User: How does a 64-residue minibinder grip a surface where greasy and aromatic side chains lie among charges of both signs? That is the problem at this site on a thioesterase from a Gammaproteobacteria bacterium.

The target sequence is: MDIHPISDLNDRDPQRLINFYHSLPCTANSGAKILSISEGLDHIVMKIPFNEQTKNFMGITYGGAMYSATDAVYVTMLWYRLGYDYLVIDKSSTVKYLRPGTEDLTVEFHLPESEINAIKAELKSKKSTSRNYPINIVNGKGKAVCKITKEIVIRNNRRK

The starting binder is: MDNMTDEQLRDAALDKIIVLQYLISKSHDDDEIDAMYDTIHEARDLLKAGDNKGALEALLKQLS

Predicted structure:
Amino acid sequence: MDIHPISDLNDRDPQRLINFYHSLPCTANSGAKILSISEGLDHIVMKIPFNEQTKNFMGITYGGAMYSATDAVYVTMLWYRLGYDYLVIDKSSTVKYLRPGTEDLTVEFHLPESEINAIKAELKSKKSTSRNYPINIVNGKGKAVCKITKEIVIRNNRRK
Amino acid sequence: MDNMTDEQLRDAALDKIIVLQYLISKSHDDDEIDAMYDTIHEARDLLKAGDNKGALEALLKQLS
């Protein structure tokens, strides 16, 4: 097994990313948890719990808790997959609240190798490219509670 | 940094590189981005050379 497949410093380690995510005040306060991470970081499953930390005083999940729990996920996945030759910029988001959150919520993030290859291919001839990744936060019946569109810009960082 | 083992210094530096990557993702200023990436590359070079304390110091200076 090659001990230096992506980095000889182990600075892009999925377990370190999980520990970092859970150490952020916004995640610690919400109780949001990464339930699983695929080995290649192409799939992440997250839970946003329904509890006193995530409710507003109307008894439904606070919209800010849903946004803060999911904010960093795609930029982190892209950084892990693309590495230091690229810049990953979290440009903007739109948030749509579709149903009240009254139970634990789940959300999945997908970033297949074909998408990574497409990004790299575009950047061979362009300075930057943009992506709009959907984030669909669902209840136990699979119904959308909140949909976020995350606009991310990726650029070449070849100078070093 | 006082009383940190070499392993603890290395782990702290690696954690701060992740922090800088996150801060880069939230910046729209090319000069800020370039400065943060320059610090990351400096710290990675120091880590490869075994200077874990120097790496952490460089990263903390950028974050201050």
């Amino acid at each position: 097994m090659d001990i230096h497949p992506i980095s000889d410093l182990n600075d892009r380690d999925p377990q370190r990313l999980i520990n970092f995510y859970h150490s952020l005040p916004c995640t610690a306060n919400s109780g949001a948890k990464i339930l699983s991470i695929s080995e290649g970081l192409d799939h992440i499953v997250m839970k946003i719990p329904f509890n006193e930390q995530t409710k507003n005083f109307m008894g439904i999940t606070y919209g800010g808790a849903m946004y803060s729990a999911t904010d960093a996920v795609y930029v982190t996945m892209l950084w892990y997959r693309l590495g230091y030759d690229y810049l990953v910029i979290d440009k903007s988001s739109t948030v749509k609240y579709l149903r009240p959150g009254t139970e634990d919520l789940t959300v999945e993030f997908h970033l297949p190798e074909s998408e990574i290859n497409a990004i790299k291919a575009e950047l061979k001839s362009k300075k930057s490219t943009s992506r709009n990744y959907p984030i669909n936060i669902v209840n136990g019946k699979g119904k959308a509670v909140c949909k976020i569109t995350k606009e991310i810009v990726i650029r070449n960082n070849r100078r070093k | 940094m006082d009383n940190m083992t070499d392993e603890q210094l290395r782990d702290a530096a690696l954690d701060k590189i992740i922090v800088l990557q996150y801060l880069i993702s939230k910046s729209h200023d090319d000069d800020e981005i370039d400065a943060m990436y320059d610090t990351i590359h400096e710290a990675r070079d120091l880590l490869k050379a075994g200077d874990n304390k120097g790496a952490l110091e460089a990263l903390l200076k950028q974050l201050s």

Advisor: It has to cover nonpolar surface while leaving charged groups with partners or water. Every structure and effect here is computed, with the interface judged from models rather than measured. Each mutant is compared with the baseline, the best design so far.

User: If Y22→F + E32→D were the only difference from the start, would binding stay the same?

Advisor: No, it is predicted to increase, and this becomes the baseline. In the binder's first helix, position 22 gives up a hydrogen bond to the target's D71, keeps touching A72 and adds contact with F20. Position 32, in the second helix, has no lasting contact either way. Better nonpolar packing may help, but neither mutation is isolated.

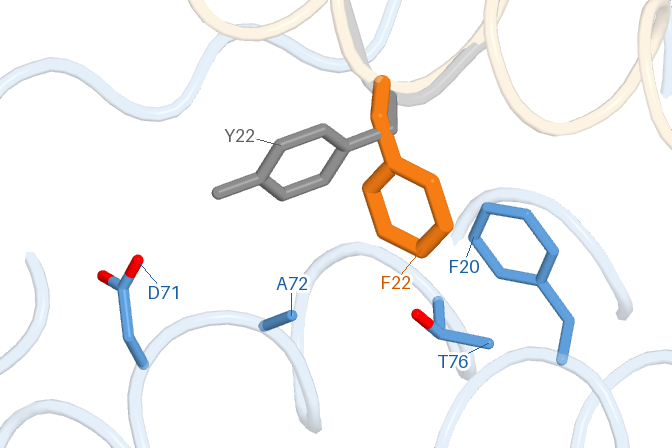
Y22→F near the target's F20, D71, A72 and T76, with the old side chain gray, the new one orange and target residues blue. Each close-up shows one of several predicted models, with close polar atoms joined by dashes; the discussion ignores those that don't recur across predictions.

User: Is binding diminished in the S25→F mutant?

Advisor: No, the prediction is that it is enhanced, so F25 is carried forward. Serine in this first-helix position offers only a backbone hydrogen bond to the target's D90. Phenylalanine keeps that and settles against V75, T76, W79 and V88, probably filling a largely hydrophobic hollow that serine leaves empty.

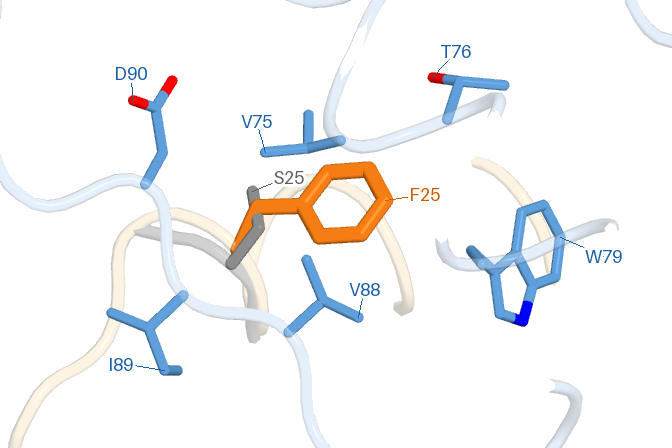
S25→F with the target's V75, T76, W79, V88 and D90.

User: Is Y37→S likely to harm binding?

Advisor: Yes, the models suggest harm, and Y37 stays. From the second helix, its ring lies against the target's Y84, L87, N157 and R159. Serine manages only a hydrogen bond to N157, and the binder's H41 also loses contacts. A small polar group apparently cannot replace that broad surface.

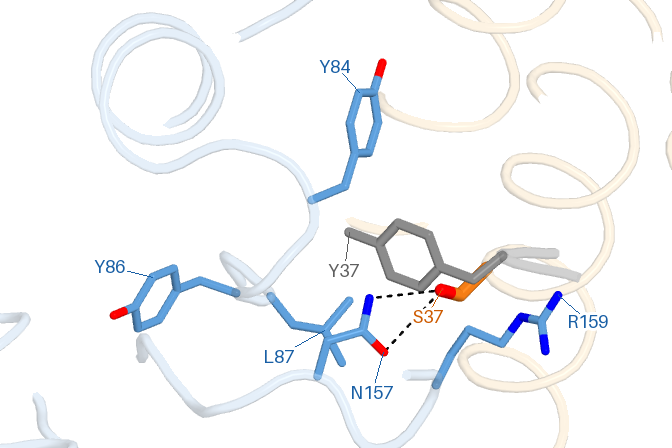
Y37→S with the target's Y84, L87, N157 and R159.

User: Is I24→V + F25→L deleterious?

Advisor: Yes, severely so in the prediction. Binder position 24 only grazes the target with either residue. Leucine at 25 still meets the target's V75 and V88 but misses T76 and W79. Losing the ring is the likelier cause, though the mutations come together.

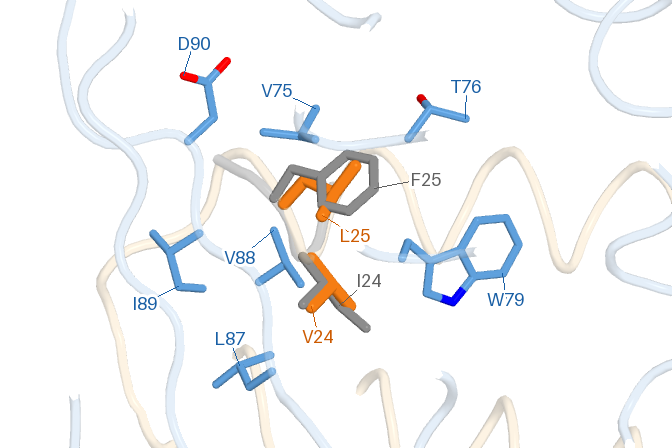
I24→V + F25→L with the target's V75, T76, W79, L87 and V88.

User: With R10→K + I33→F, would binding stay the same?

Advisor: Yes, predicted binding is about the same, and the baseline stands. Lysine in the first helix loses arginine's hydrogen bond to the backbone of the target's L9. Phenylalanine in the second keeps isoleucine's contact with L87 and adds I89. The effects may cancel, or both may be small.

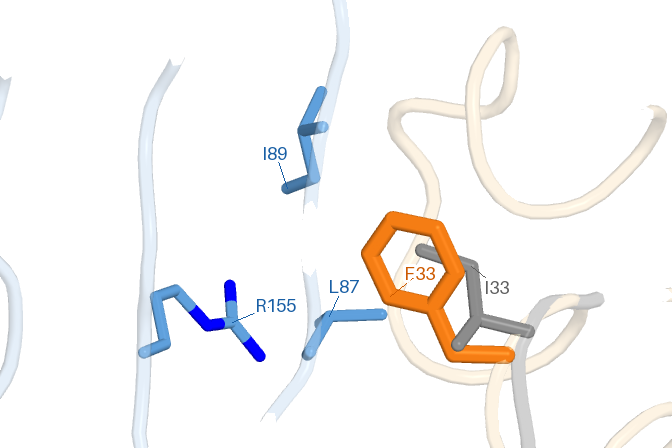
I33→F with the target's L87, I89 and R155.

User: Does F25→R diminish binding?

Advisor: Yes, the computed loss is large. Arginine keeps the backbone bond to the target's D90, but of the ring's other partners it retains only V75. It forms no salt bridge, so its charge probably sits uncompensated in nonpolar surroundings.

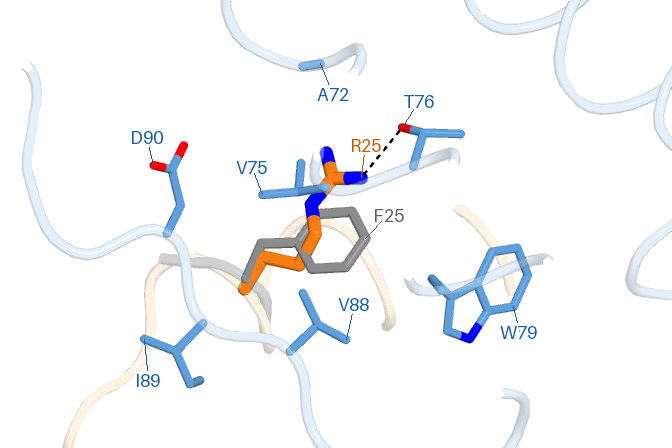
F25→R with the target's V75, T76, W79, V88 and D90.

User: Is L14→M + D30→S likely to be harmful?

Advisor: Yes, it is predicted to weaken binding. Methionine in the first helix keeps leucine's contacts with the target's D11 and R16 and adds L9. Serine in the second loses aspartate's salt bridge to R155, and the binder's D34 loses its bridge to R159. Weaker charge pairing is plausible, but neither mutation can be blamed alone.

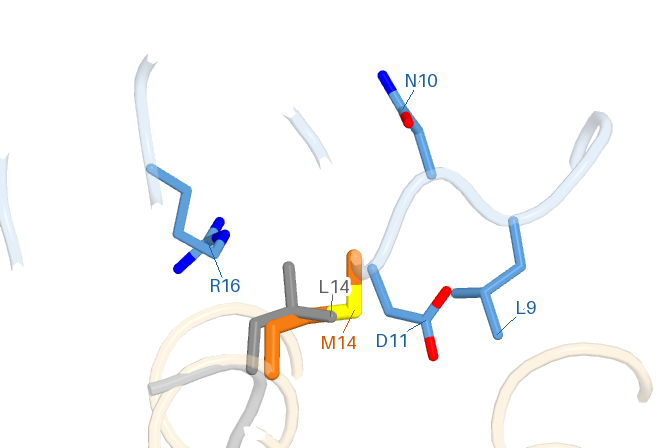
L14→M with the target's L9, D11 and R16.

User: Is F22→Y + H28→S deleterious?

Advisor: No, it is predicted to be advantageous and becomes the baseline. The restored tyrosine keeps its ring against the target's F20 and A72, and now hydrogen-bonds to T76 rather than D71. In the binder's loop, serine gives up histidine's faint contact with I89, D90 and K91, while nearby D30 gains a salt bridge to the target's R158. Both directions of the swap at 22 appear in improved pairs, so the hydroxyl's value may depend on its neighbors, or the accompanying mutations may be responsible.

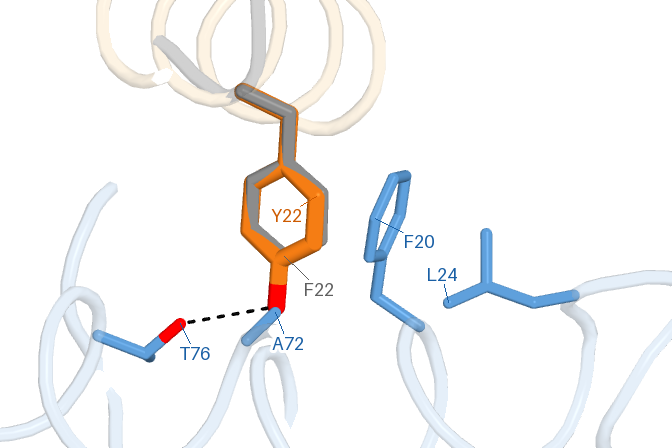
F22→Y with the target's F20, L24, A72 and T76.

User: Would binding be unchanged with K26→Y + H41→A?

Advisor: No, it is expected to decrease. The first-helix lysine forms salt bridges with the target's D71 and D90, although it sits near the like-charged K150. Tyrosine touches both acids and hydrogen-bonds to D71, but has no charge to offer. In the second helix, alanine loses histidine's contacts with Y84 and K160 and its hydrogen bond to the R159 backbone. Either loss could matter.

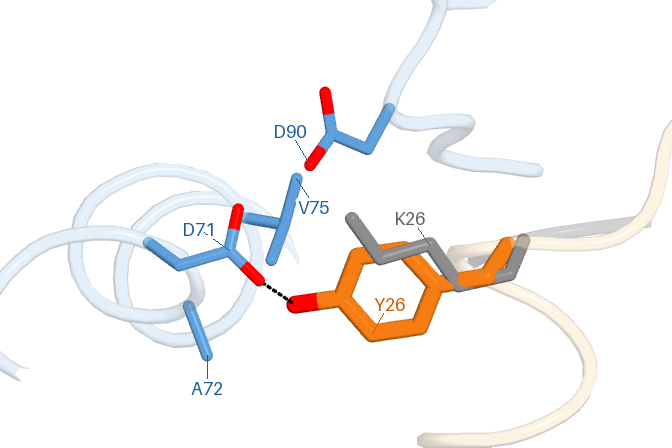
K26→Y with the target's D71, A72, V75 and D90.

User: Is binding diminished by H41→D?

Advisor: Yes, sharply in the models. Aspartate gains a salt bridge to the target's R159 but forfeits histidine's contacts, and the binder's D34 loses its own bridge to R159. The new acid seems merely to take over an arginine that already has partners, at the cost of a well-fitting ring.

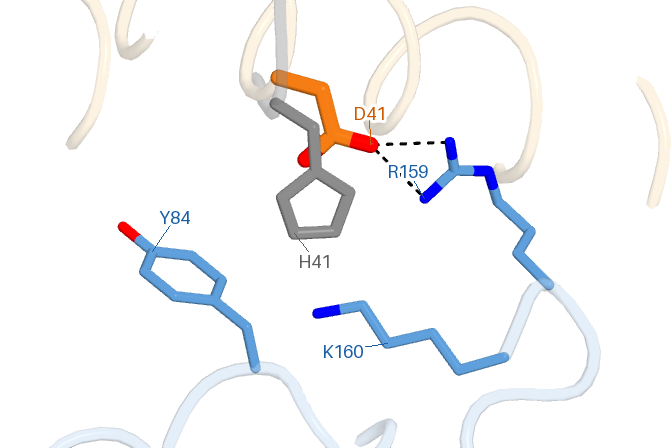
H41→D with the target's Y84, R159 and K160.

User: Is F25→S likely to harm the current baseline?

Advisor: Yes, great harm is predicted. The backbone bond to the target's D90 survives, but the ring's packing is gone. The binder's Y22 also switches from the target's T76 back to D71, suggesting that F25 helps position its neighbor.

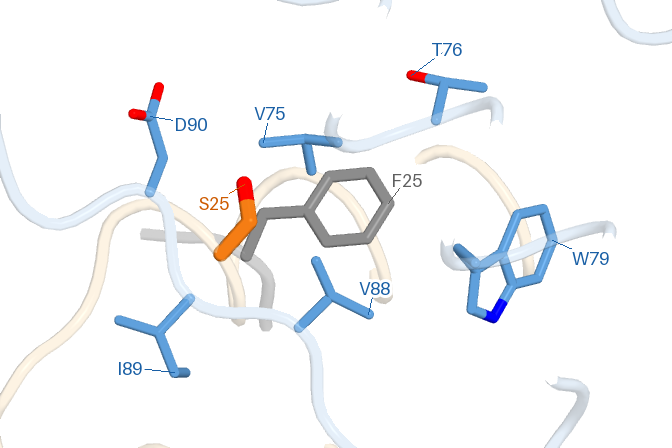
F25→S with the target's V75, T76, W79, V88 and D90.

User: Is D15→E deleterious?

Advisor: Yes, modelled binding falls. Aspartate in the first helix pairs with the target's R16, whereas glutamate rests against F20 and loses the salt bridge. The binder's R10 also ends up near the like-charged R16. The charge is unchanged, so side-chain length appears to matter.

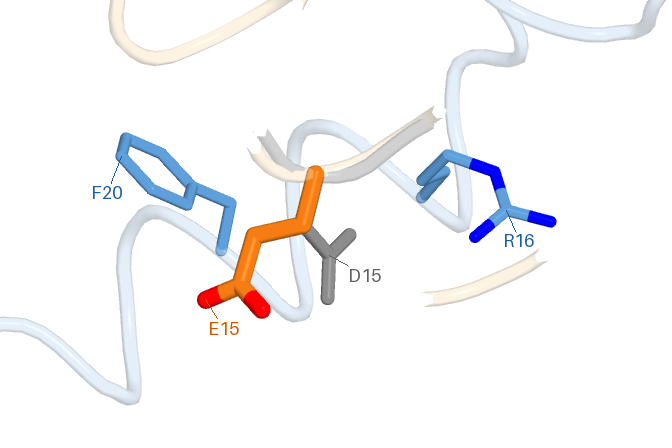
D15→E with the target's R16 and F20.

User: Would F25→N + Y37→Q leave binding the same?

Advisor: No, a steep decrease is predicted. Asparagine touches the target's V75 and hydrogen-bonds to the V88 backbone but loses T76 and W79. Glutamine retains only L87 among tyrosine's partners. The shares of blame are unknown, but the result fits the single mutants that remove either ring.

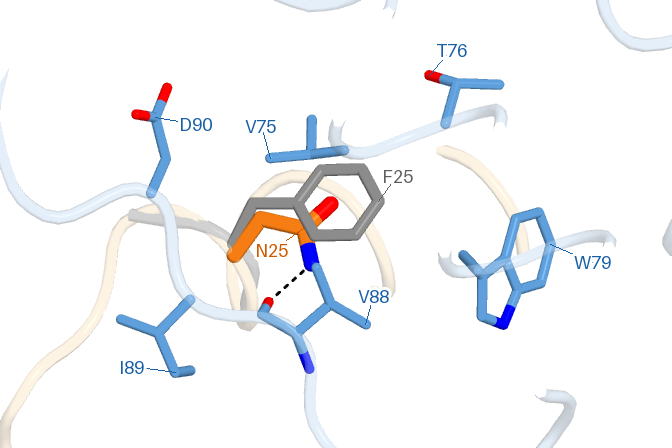
F25→N with the target's V75, T76, W79, V88 and D90.

User: Is binding diminished with Q21→W + H41→G?

Advisor: Yes, greatly, by prediction. Tryptophan in the first helix spreads across the target's W79, Y84 and L87 but loses glutamine's hydrogen bond to W79. Glycine removes histidine's contacts and may loosen the second helix, whose D30 and D34 both lose salt bridges. Tryptophan's own effect cannot be separated out.

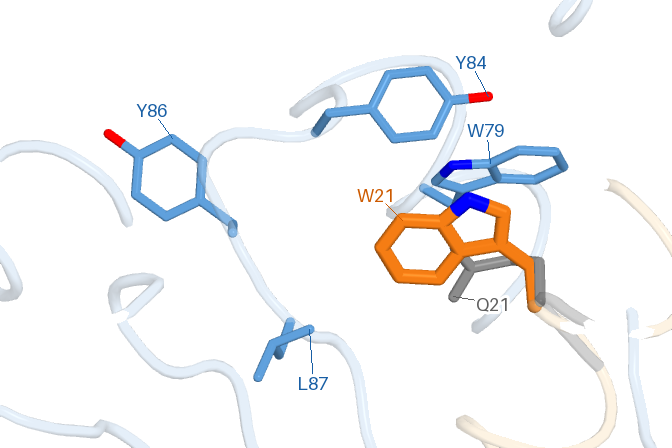
Q21→W with the target's W79, Y84 and L87.

User: Is L47→H likely to be harmful?

Advisor: Yes, it is predicted to be very harmful. This second-helix leucine only brushes the target's L9. Histidine makes fuller contact, while the binder's R10 and R44 lose their hold on L9. These shifts hardly explain so large a drop; the leucine may help support the binder's own fold.

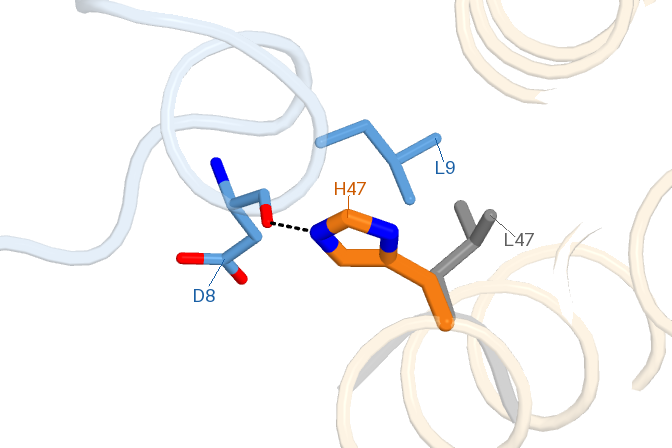
L47→H with the target's D8 and L9.

User: Is D11→Y + I40→V deleterious?

Advisor: Yes, the expected loss is large. The binder's D11, in the first helix, forms a salt bridge with the target's R16, which tyrosine scarcely reaches. Valine in the second helix keeps isoleucine's contact with Y84. The lost charge pair is the likelier cause, though it is not isolated.

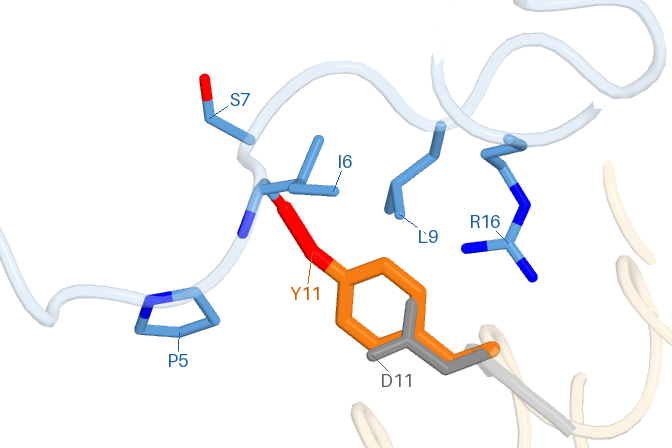
D11→Y with the target's S7, L9 and R16.

User: Would binding stay the same with I18→Y + K48→Y?

Advisor: No, the prediction is far worse, and the mutant cannot be placed reliably on the target, so its contacts are unknown. In the baseline, the first helix's I18 nestles among the target's R16, L17, F20 and W79, while the second helix's K48 just skims L9. Tyrosine may be too bulky at 18, but that is conjecture.

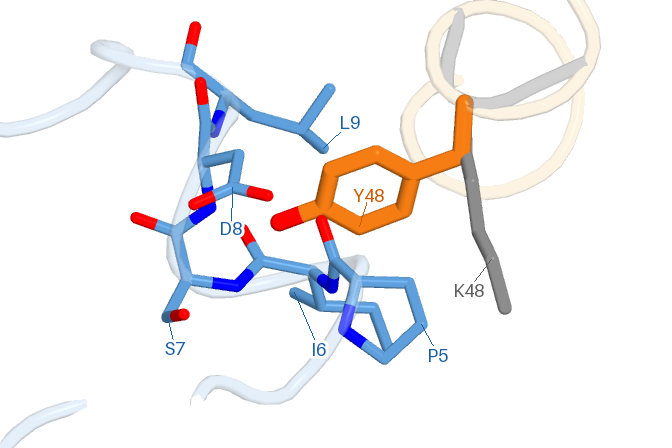
K48→Y near the target's S7, D8 and L9, with the mutant superimposed on the baseline's pose.

User: Which design comes out best overall?

Advisor: The one carrying S25→F + H28→S + E32→D, with tyrosine restored at 22. It is predicted to bind far better than the start, and its interface is modelled with confidence.

Its sequence is: MDNMTDEQLRDAALDKIIVLQYLIFKSSDDDDIDAMYDTIHEARDLLKAGDNKGALEALLKQLS

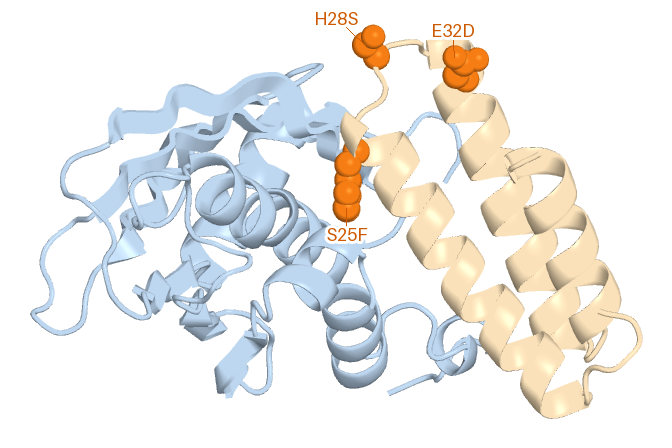
The final complex, with the target pale blue, the binder pale orange and side chains that differ from the start as orange spheres.

User: What does this target want from a binder?

Advisor: Most clearly, the predictions favor phenylalanine at binder position 25, against the target's V75, T76, W79 and V88. They also favor tyrosine at 37 and histidine at 41, covering the surface around the target's Y84 and R159. Either tyrosine or phenylalanine can serve at 22, and leucine is preferred at 47.

Around that core, they favor a short acid at 15 for the target's R16. Paired mutations give weaker support for keeping the binder's I18 in its hydrophobic niche, D11 by the target's R16, K26 by the target's D71 and D90, and D30 by the target's R155 and R158.

The models argue against small, polar or charged residues at 25, stripping the rings from 37 or 41, and lengthening the acid at 15. Here a new hydrogen bond or salt bridge is not predicted to repay the loss of a well-seated ring.